# Fitting a helical minibinder to an XRE family regulator

A phenylalanine on a short helix, flanked by an isoleucine and a leucine, marks this site on an XRE family transcriptional regulator from Pseudomonadota. A loop leads into these hydrophobic residues, and a longer helix runs beside them. The binder is a minibinder of 91 residues. Every structure here is a prediction, and every outcome is computed from the modelled interface rather than measured.

Target sequence: MKQMTDGKIAHITPADGNIFADLGVAADEAQQLKQQAEQEAAQLLNLKRQLMNEIAGWIDEHHLKQAEVARRLHISRPRVSDVVNQKTSKFTLDALVLMLARLGKPVTLQVG

Starting binder sequence: PTPEELFAMGMDRWKDRVRKEPEKRELLRAQIRYLIRVLAEEVKRRAIEEQGKSPEEAERLAREFARVGRRAFEKAQPALMAELAAAEANQ

The binder's first helix lies against target Ile19, Asp22 and Leu23, while its second crosses target Phe20 and follows the longer helix. Each design is compared with the working design, the highest ranked so far, which at first is the starting sequence.

## The loop and short helix around target Phe20

The first design combines R29K and Q31N in the binder's second helix, and it ranks far lower. Binder Gln31 originally hydrogen bonds to the backbone of target Gly17 and Ile19, bonds to Glu38 and rests against Phe20, whereas binder Arg29 only grazes target Leu44. The variant has no reliable pose. Asparagine may be too short to reach that backbone, though the two substitutions cannot be judged separately.

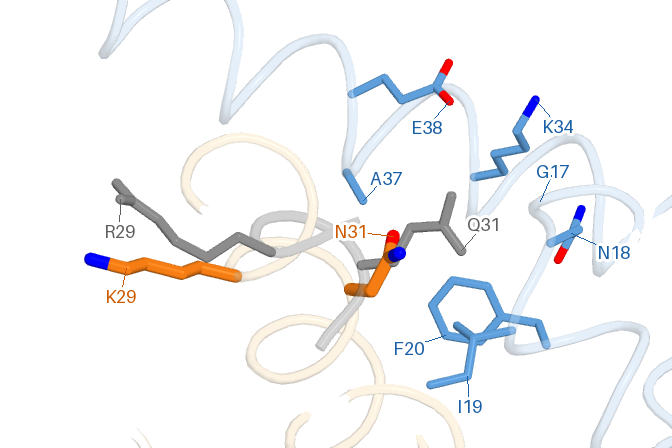
Q31N and R29K, with old side chains in gray, new ones in orange and target residues, including Gly17, Ile19, Phe20 and Glu38, in blue. Here and below, any dashes link polar atoms that lie close in one sampled model; a bond that most other predictions lack is treated as absent in the text.

R17V, in the first helix, is expected to hurt binding. Binder Arg17 forms a salt bridge with target Asp22, lies against Gly17 and hydrogen bonds to the Pro14 backbone. The variant's placement is uncertain, but a valine side chain can supply neither the charge nor the hydrogen bond.

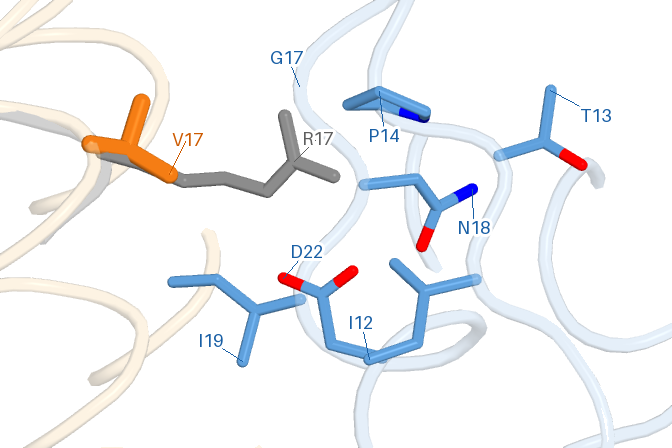
R17V, laid onto the earlier design's pose, near target Pro14, Gly17 and Asp22.

With Q31F and L35V together, the design scores below the working design. Phenylalanine lacks the amide that binder Gln31 offers the target backbone, and valine is shorter than binder Leu35, which covers target Phe20 and Leu23 from one helical turn away. Either loss could matter, and no trustworthy pose shows what the new residues do.

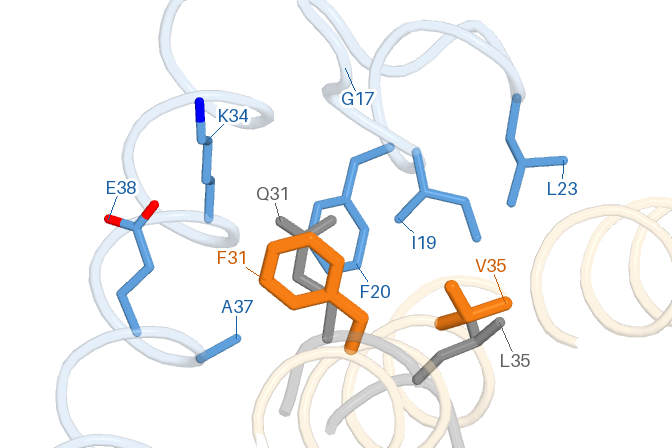
Q31F and L35V beside target Ile19, Phe20 and Leu23.

## The target's longer helix and the Asp22 edge

A30W, in the second helix, underperforms in silico. Binder Ala30 only brushes target Ala37 and Ala41, while tryptophan settles against Ala41 and Leu44. However, binder Leu27 and Gln31 both lose contact with target Glu38. The large ring seems to gain its own packing at its neighbors' expense.

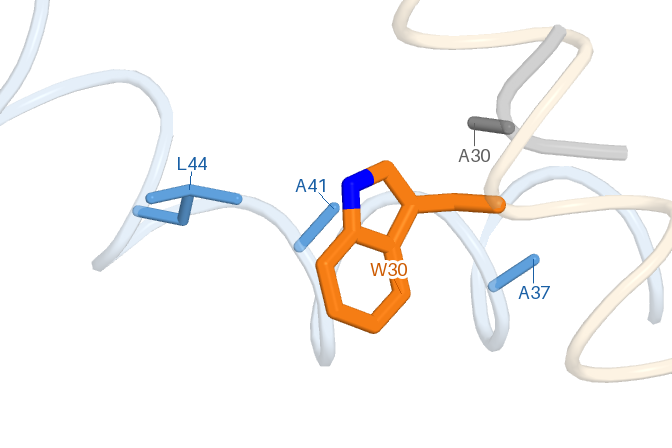
A30W facing target Ala37, Ala41 and Leu44.

R17K leaves the ranking about where it is. Binder Lys17 keeps the salt bridge to target Asp22 and the contact with Gly17, giving up the Pro14 hydrogen bond and touching Ile19. Set beside the valine result, this suggests that a long, positive side chain is what counts. The working design keeps arginine.

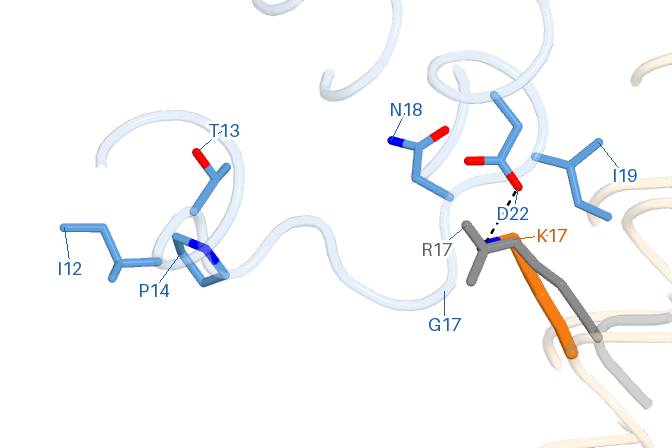
R17K near target Pro14, Gly17, Ile19 and Asp22.

Y34H, in the second helix, scores about level with the working design. Binder Tyr34 lies across target Phe20, Leu33, Gln36, Ala37 and Glu40 and hydrogen bonds to Gln36. Histidine preserves all but the Glu40 contact, and binder Ala30 now rests on target Ala37. The smaller ring appears to do much the same job and is not adopted.

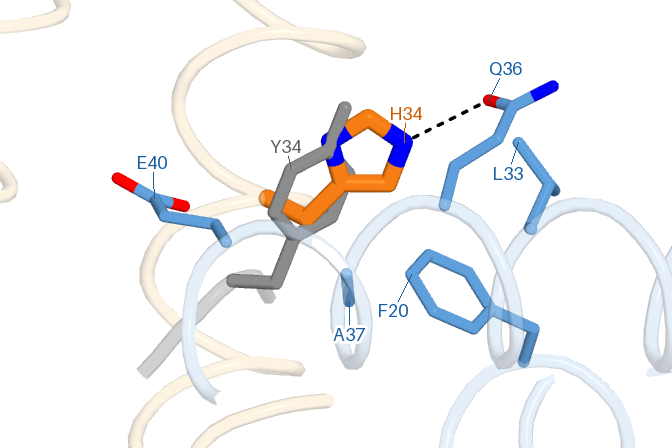
Y34H among target Phe20, Leu33, Gln36, Ala37 and Glu40.

Computed binding goes down with A30M. Methionine puts a long side chain where binder Ala30 faces target Ala37 and Ala41, and the complex cannot be modelled with confidence. Together with the tryptophan result, this points to limited room between the two helices.

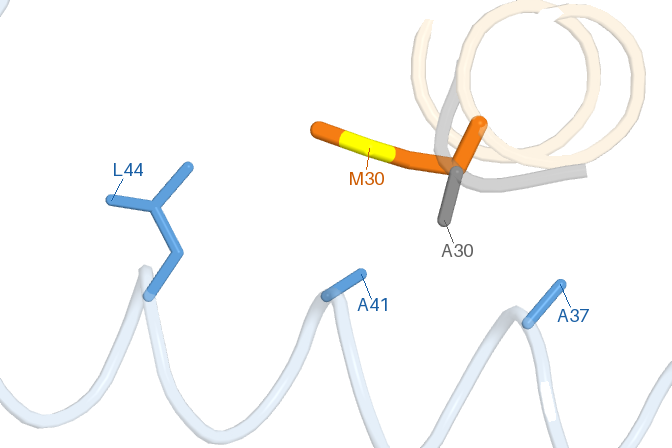
A30M opposite target Ala37, Ala41 and Leu44.

Q31Y ranks lower than the working design. The tyrosine touches target Asn18, Ile19, Phe20, Lys34 and Ala37 but makes none of glutamine's hydrogen bonds. Contacts appear elsewhere, including a salt bridge from binder Arg33 to target Glu40, yet binder Trp14 and Leu28 leave target Ile19, and binder Arg17 loses its bridge to target Asp22. Broad packing seems a poor trade for a precisely placed amide.

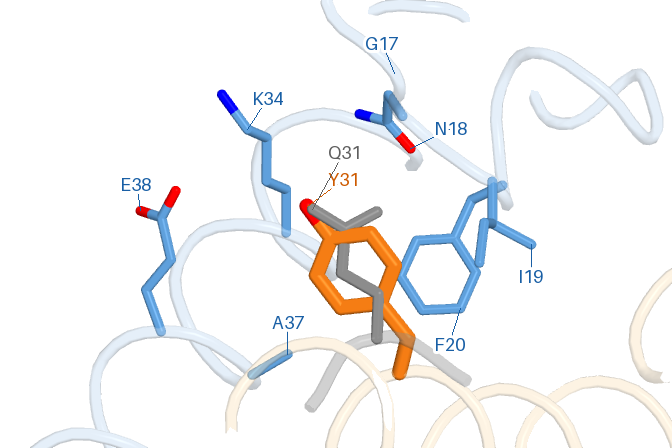
Q31Y with target Asn18, Ile19, Phe20, Lys34 and Ala37.

R13N, in the first helix, is expected to hurt. Binder Arg13 leans on target Asp22 and, like binder Arg17, forms a salt bridge with it. No dependable pose emerges, but a short, neutral asparagine cannot make that ion pair, which is a likely reason for the drop.

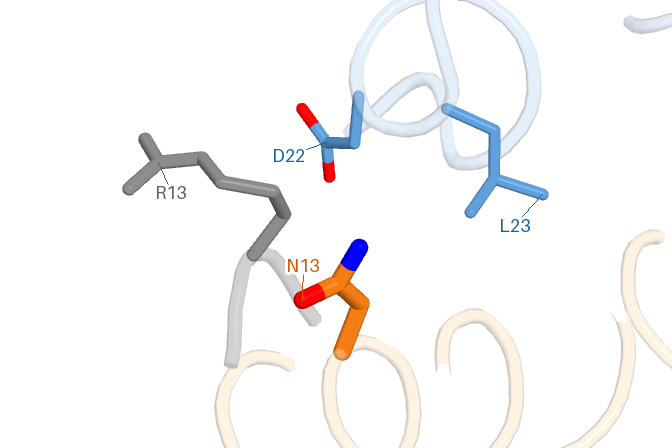
R13N beside target Asp22 and Leu23.

The pair R29H and L35G scores far below the working design. Glycine removes the binder side chain that covers target Phe20 and Leu23, and it also tends to destabilize helices. That looks costlier than replacing binder Arg29, which hardly reaches the target, but the pose is unresolved and neither substitution is tested alone.

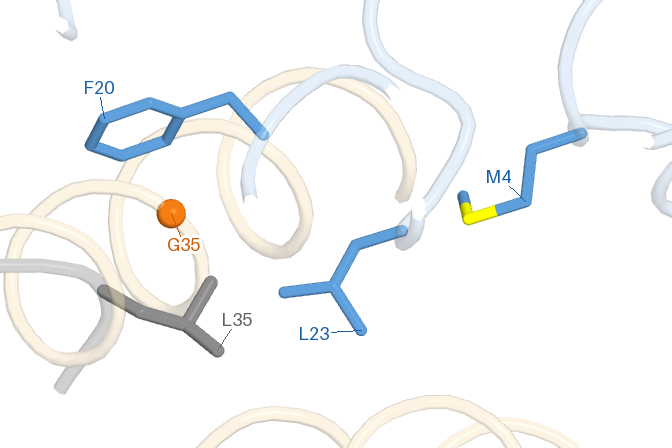
L35G near target Met4, Phe20 and Leu23.

Y34V ranks higher and becomes the working design. Valine still meets target Phe20, Gln36 and Ala37, without tyrosine's Gln36 hydrogen bond or its reach to Leu33 and Glu40. Binder Ala30 and Gln31 now pack against target Ala37, and Glu88 in the binder's third helix pairs with target Lys90, although binder Gln31 loses its bond to target Glu38. A compact hydrophobic group may let the binder seat more closely.

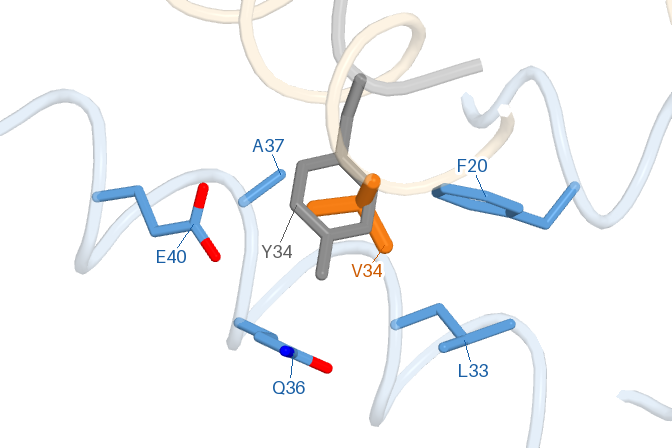
Y34V with target Phe20, Leu33, Gln36, Ala37 and Glu40.

## Along the binder's second helix, from target Ser89 to Phe20

Computed binding goes up with R29D, which is carried forward alongside Y34V. Neither arginine nor aspartate holds a steady target contact here, so the effect is probably indirect. Binder Glu26 gains hydrogen bonds to target Thr88 and the Ser89 backbone, while binder Arg25 stops packing against target Ser89. The charge reversal may reposition these neighbors.

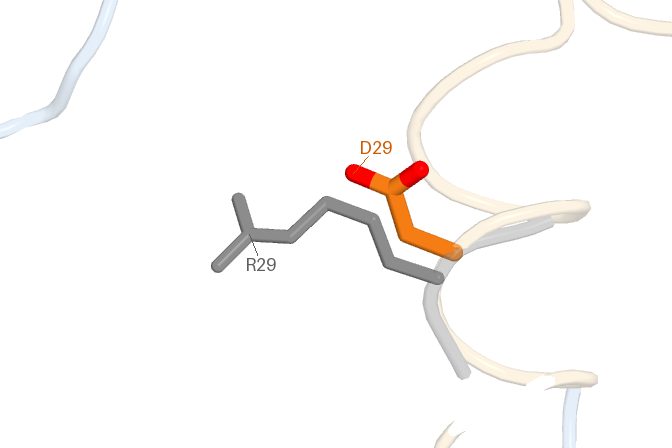
R29D on the binder, with no target residue close enough to be drawn.

Combining E26Q with A30E sends computed binding down sharply. Binder Gln26 retains much of glutamate's packing, but the salt bridge to target Lys48 becomes a hydrogen bond, and the bond to the target's Ser89 backbone disappears. Binder Glu30 touches target Ala37 and Ala41 while bringing its negative charge close to target Glu40. Lost attraction and new repulsion may both contribute.

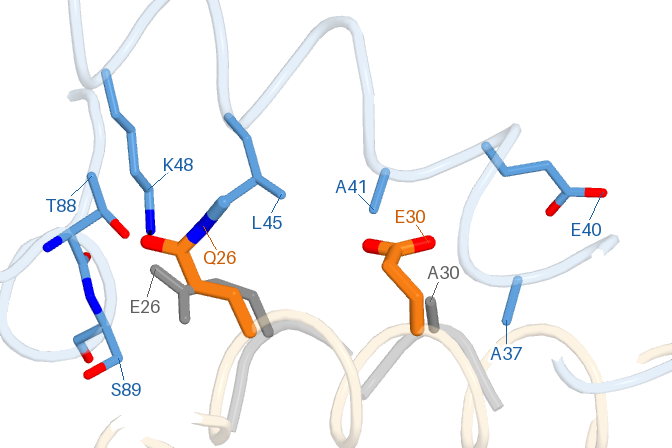
E26Q and A30E near target Ala37, Glu40, Lys48, Thr88 and Ser89.

A design with L28M and V34W ranks about the same and is set aside. Binder Met28 keeps leucine's contact with target Ile19 and adds Gly17. Binder Trp34 extends valine's packing to target Leu33 and hydrogen bonds to Gln36, and binder Glu88 gains a salt bridge to target Arg79. Extra contacts need not raise the ranking, and small size alone is unlikely to explain valine's advantage over tyrosine.

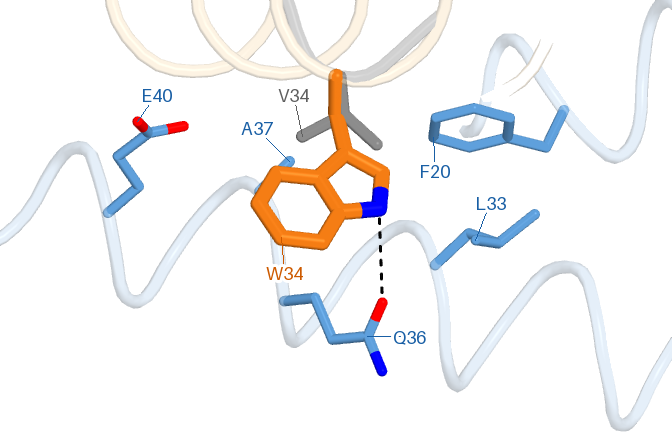
V34W among target Phe20, Leu33, Gln36 and Ala37.

Q31A underperforms in silico by a wide margin. Alanine removes the hydrogen bonds from binder Gln31 to the backbone of target Gly17 and Ile19, along with most of the side chain lying on Ile19, Phe20 and Ala37. The prediction settles on no clear pose. Because this substitution comes alone, it is strong evidence that glutamine anchors the modelled interface.

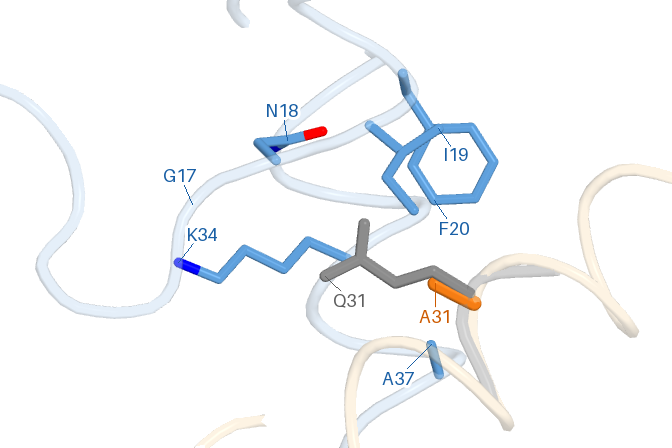
Q31A, laid onto the earlier design's pose, with target Gly17, Ile19, Phe20 and Ala37.

## The rim of the site, near target Asp16, Lys48 and Leu23

R17K, now made in the working design carrying Y34V and R29D, produces no clear change in rank. Both side chains touch target Gly17 and pair with Asp22, and here lysine also reaches Ile19 and the Pro14 backbone. The Pro14 bond thus comes and goes with little apparent consequence, while the salt bridge persists. Arginine stays.

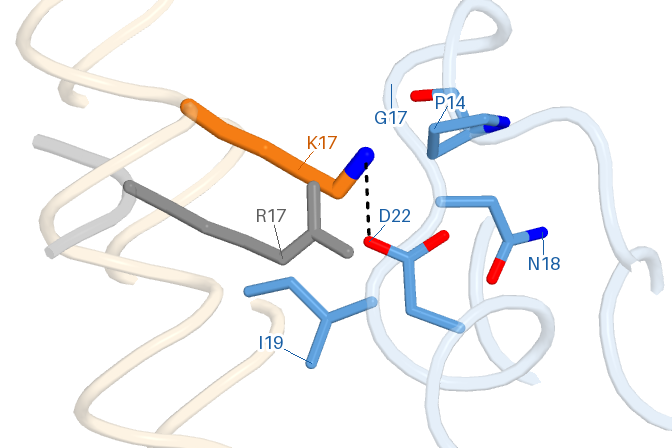
R17K beside target Pro14, Gly17, Ile19 and Asp22.

E21L with R25V outperforms the working design in silico, and both are carried forward. In the loop after the binder's first helix, Glu21 only skims target Ala15, whereas leucine rests on target Asp16. Early in the second helix, valine packs against target Ser89, replacing an arginine that bonds to that residue's backbone but sits near the like charge of target Lys48.

Elsewhere, binder Glu26 reaches target Leu44 and binder Glu88 pairs with target Arg79, while the backbone of binder Pro22 loses a hydrogen bond to target Ser89. New packing and reduced repulsion are both plausible causes, so the credit belongs to the pair.

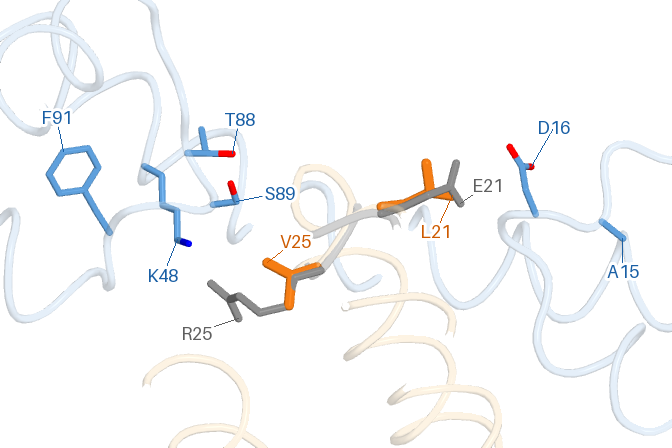
E21L and R25V with target Ala15, Asp16, Lys48 and Ser89.

L28E together with L35V ranks far lower. The binder takes a different pose, in which position 28, formerly at the fringe of target Ile19, forms a salt bridge with target Lys48 and a hydrogen bond with Thr88. Binder Val35 touches target Ile19 and Phe20 but lacks leucine's contact with Leu23. The new polar contacts belong to a rearranged complex, so they cannot be read as additions to the old interface.

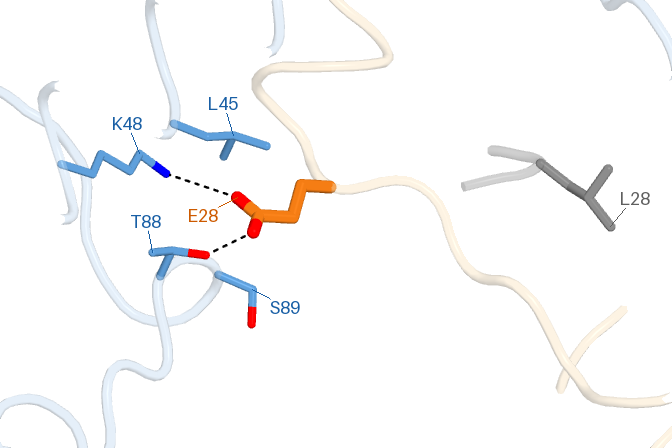
L28E, with the old binder laid onto the new pose, near target Leu45, Lys48, Thr88 and Ser89.

M9H and V25A together score about even with the working design and are not kept. Met9, in the binder's first helix, lies against target Leu23, and binder Val25 against target Ser89; their replacements make only glancing contact. The backbone of binder Pro22 regains its hydrogen bond to target Ser89, which may offset the lighter packing.

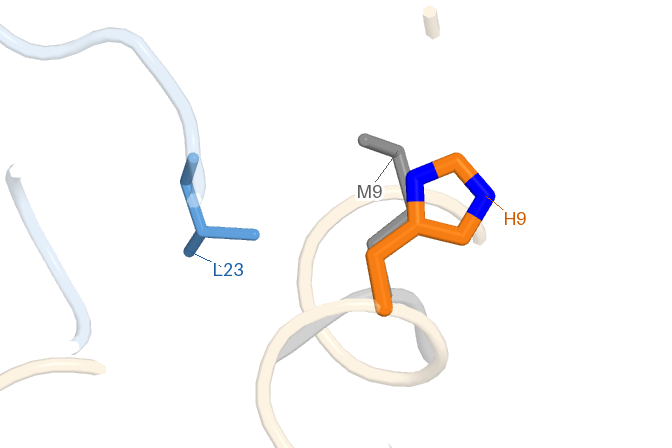
M9H next to target Leu23.

## The whole interface

The best design of the series carries E21L, R25V, R29D and Y34V. It ranks far higher than the start, and its interface is predicted with confidence.

Final binder sequence: PTPEELFAMGMDRWKDRVRKLPEKVELLDAQIRVLIRVLAEEVKRRAIEEQGKSPEEAERLAREFARVGRRAFEKAQPALMAELAAAEANQ

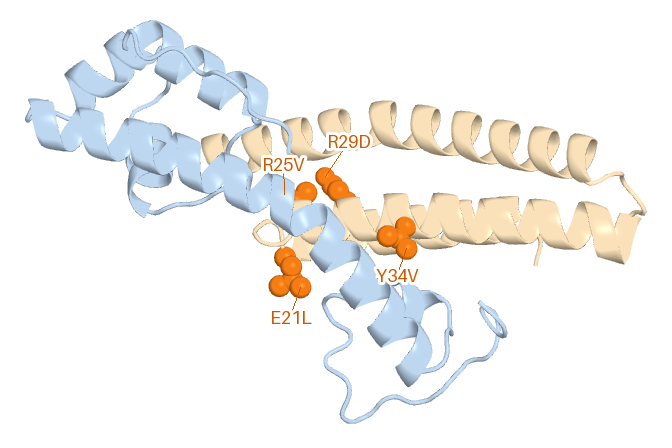
The final complex, with the target in pale blue, the binder in pale orange and the side chains that differ from the start as orange spheres.

At the center, the predictions favor glutamine at binder position 31, bonding to the backbone of target Gly17 and Ile19. Hydrophobic binder residues surround it: Trp14 and Ile32 on target Ile19, and Val34 and Leu35 on target Phe20. Valine ranks above tyrosine at position 34, although rings are tolerated there. Every design that shortens binder Leu35 ranks lower, but each also carries a second substitution.

Around this center, the predictions favor complementary charge. Long, positive side chains at binder positions 13 and 17 meet target Asp22, with lysine serving about as well as arginine at 17. Binder Glu26 pairs with target Lys48, binder Arg37 with target Glu40, and binder Glu88 with target Arg79 and Lys90, though positions 37 and 88 are never varied. At the binder's rim, the preference is for nonpolar residues at 21 and 25, judged as a pair, and for aspartate over arginine at 29.

The changes to avoid in the binder, as far as these predictions go, are replacing Gln31, putting short neutral residues at 13 or 17, and enlarging Ala30, where an acidic side chain also risks repulsion from target Glu40.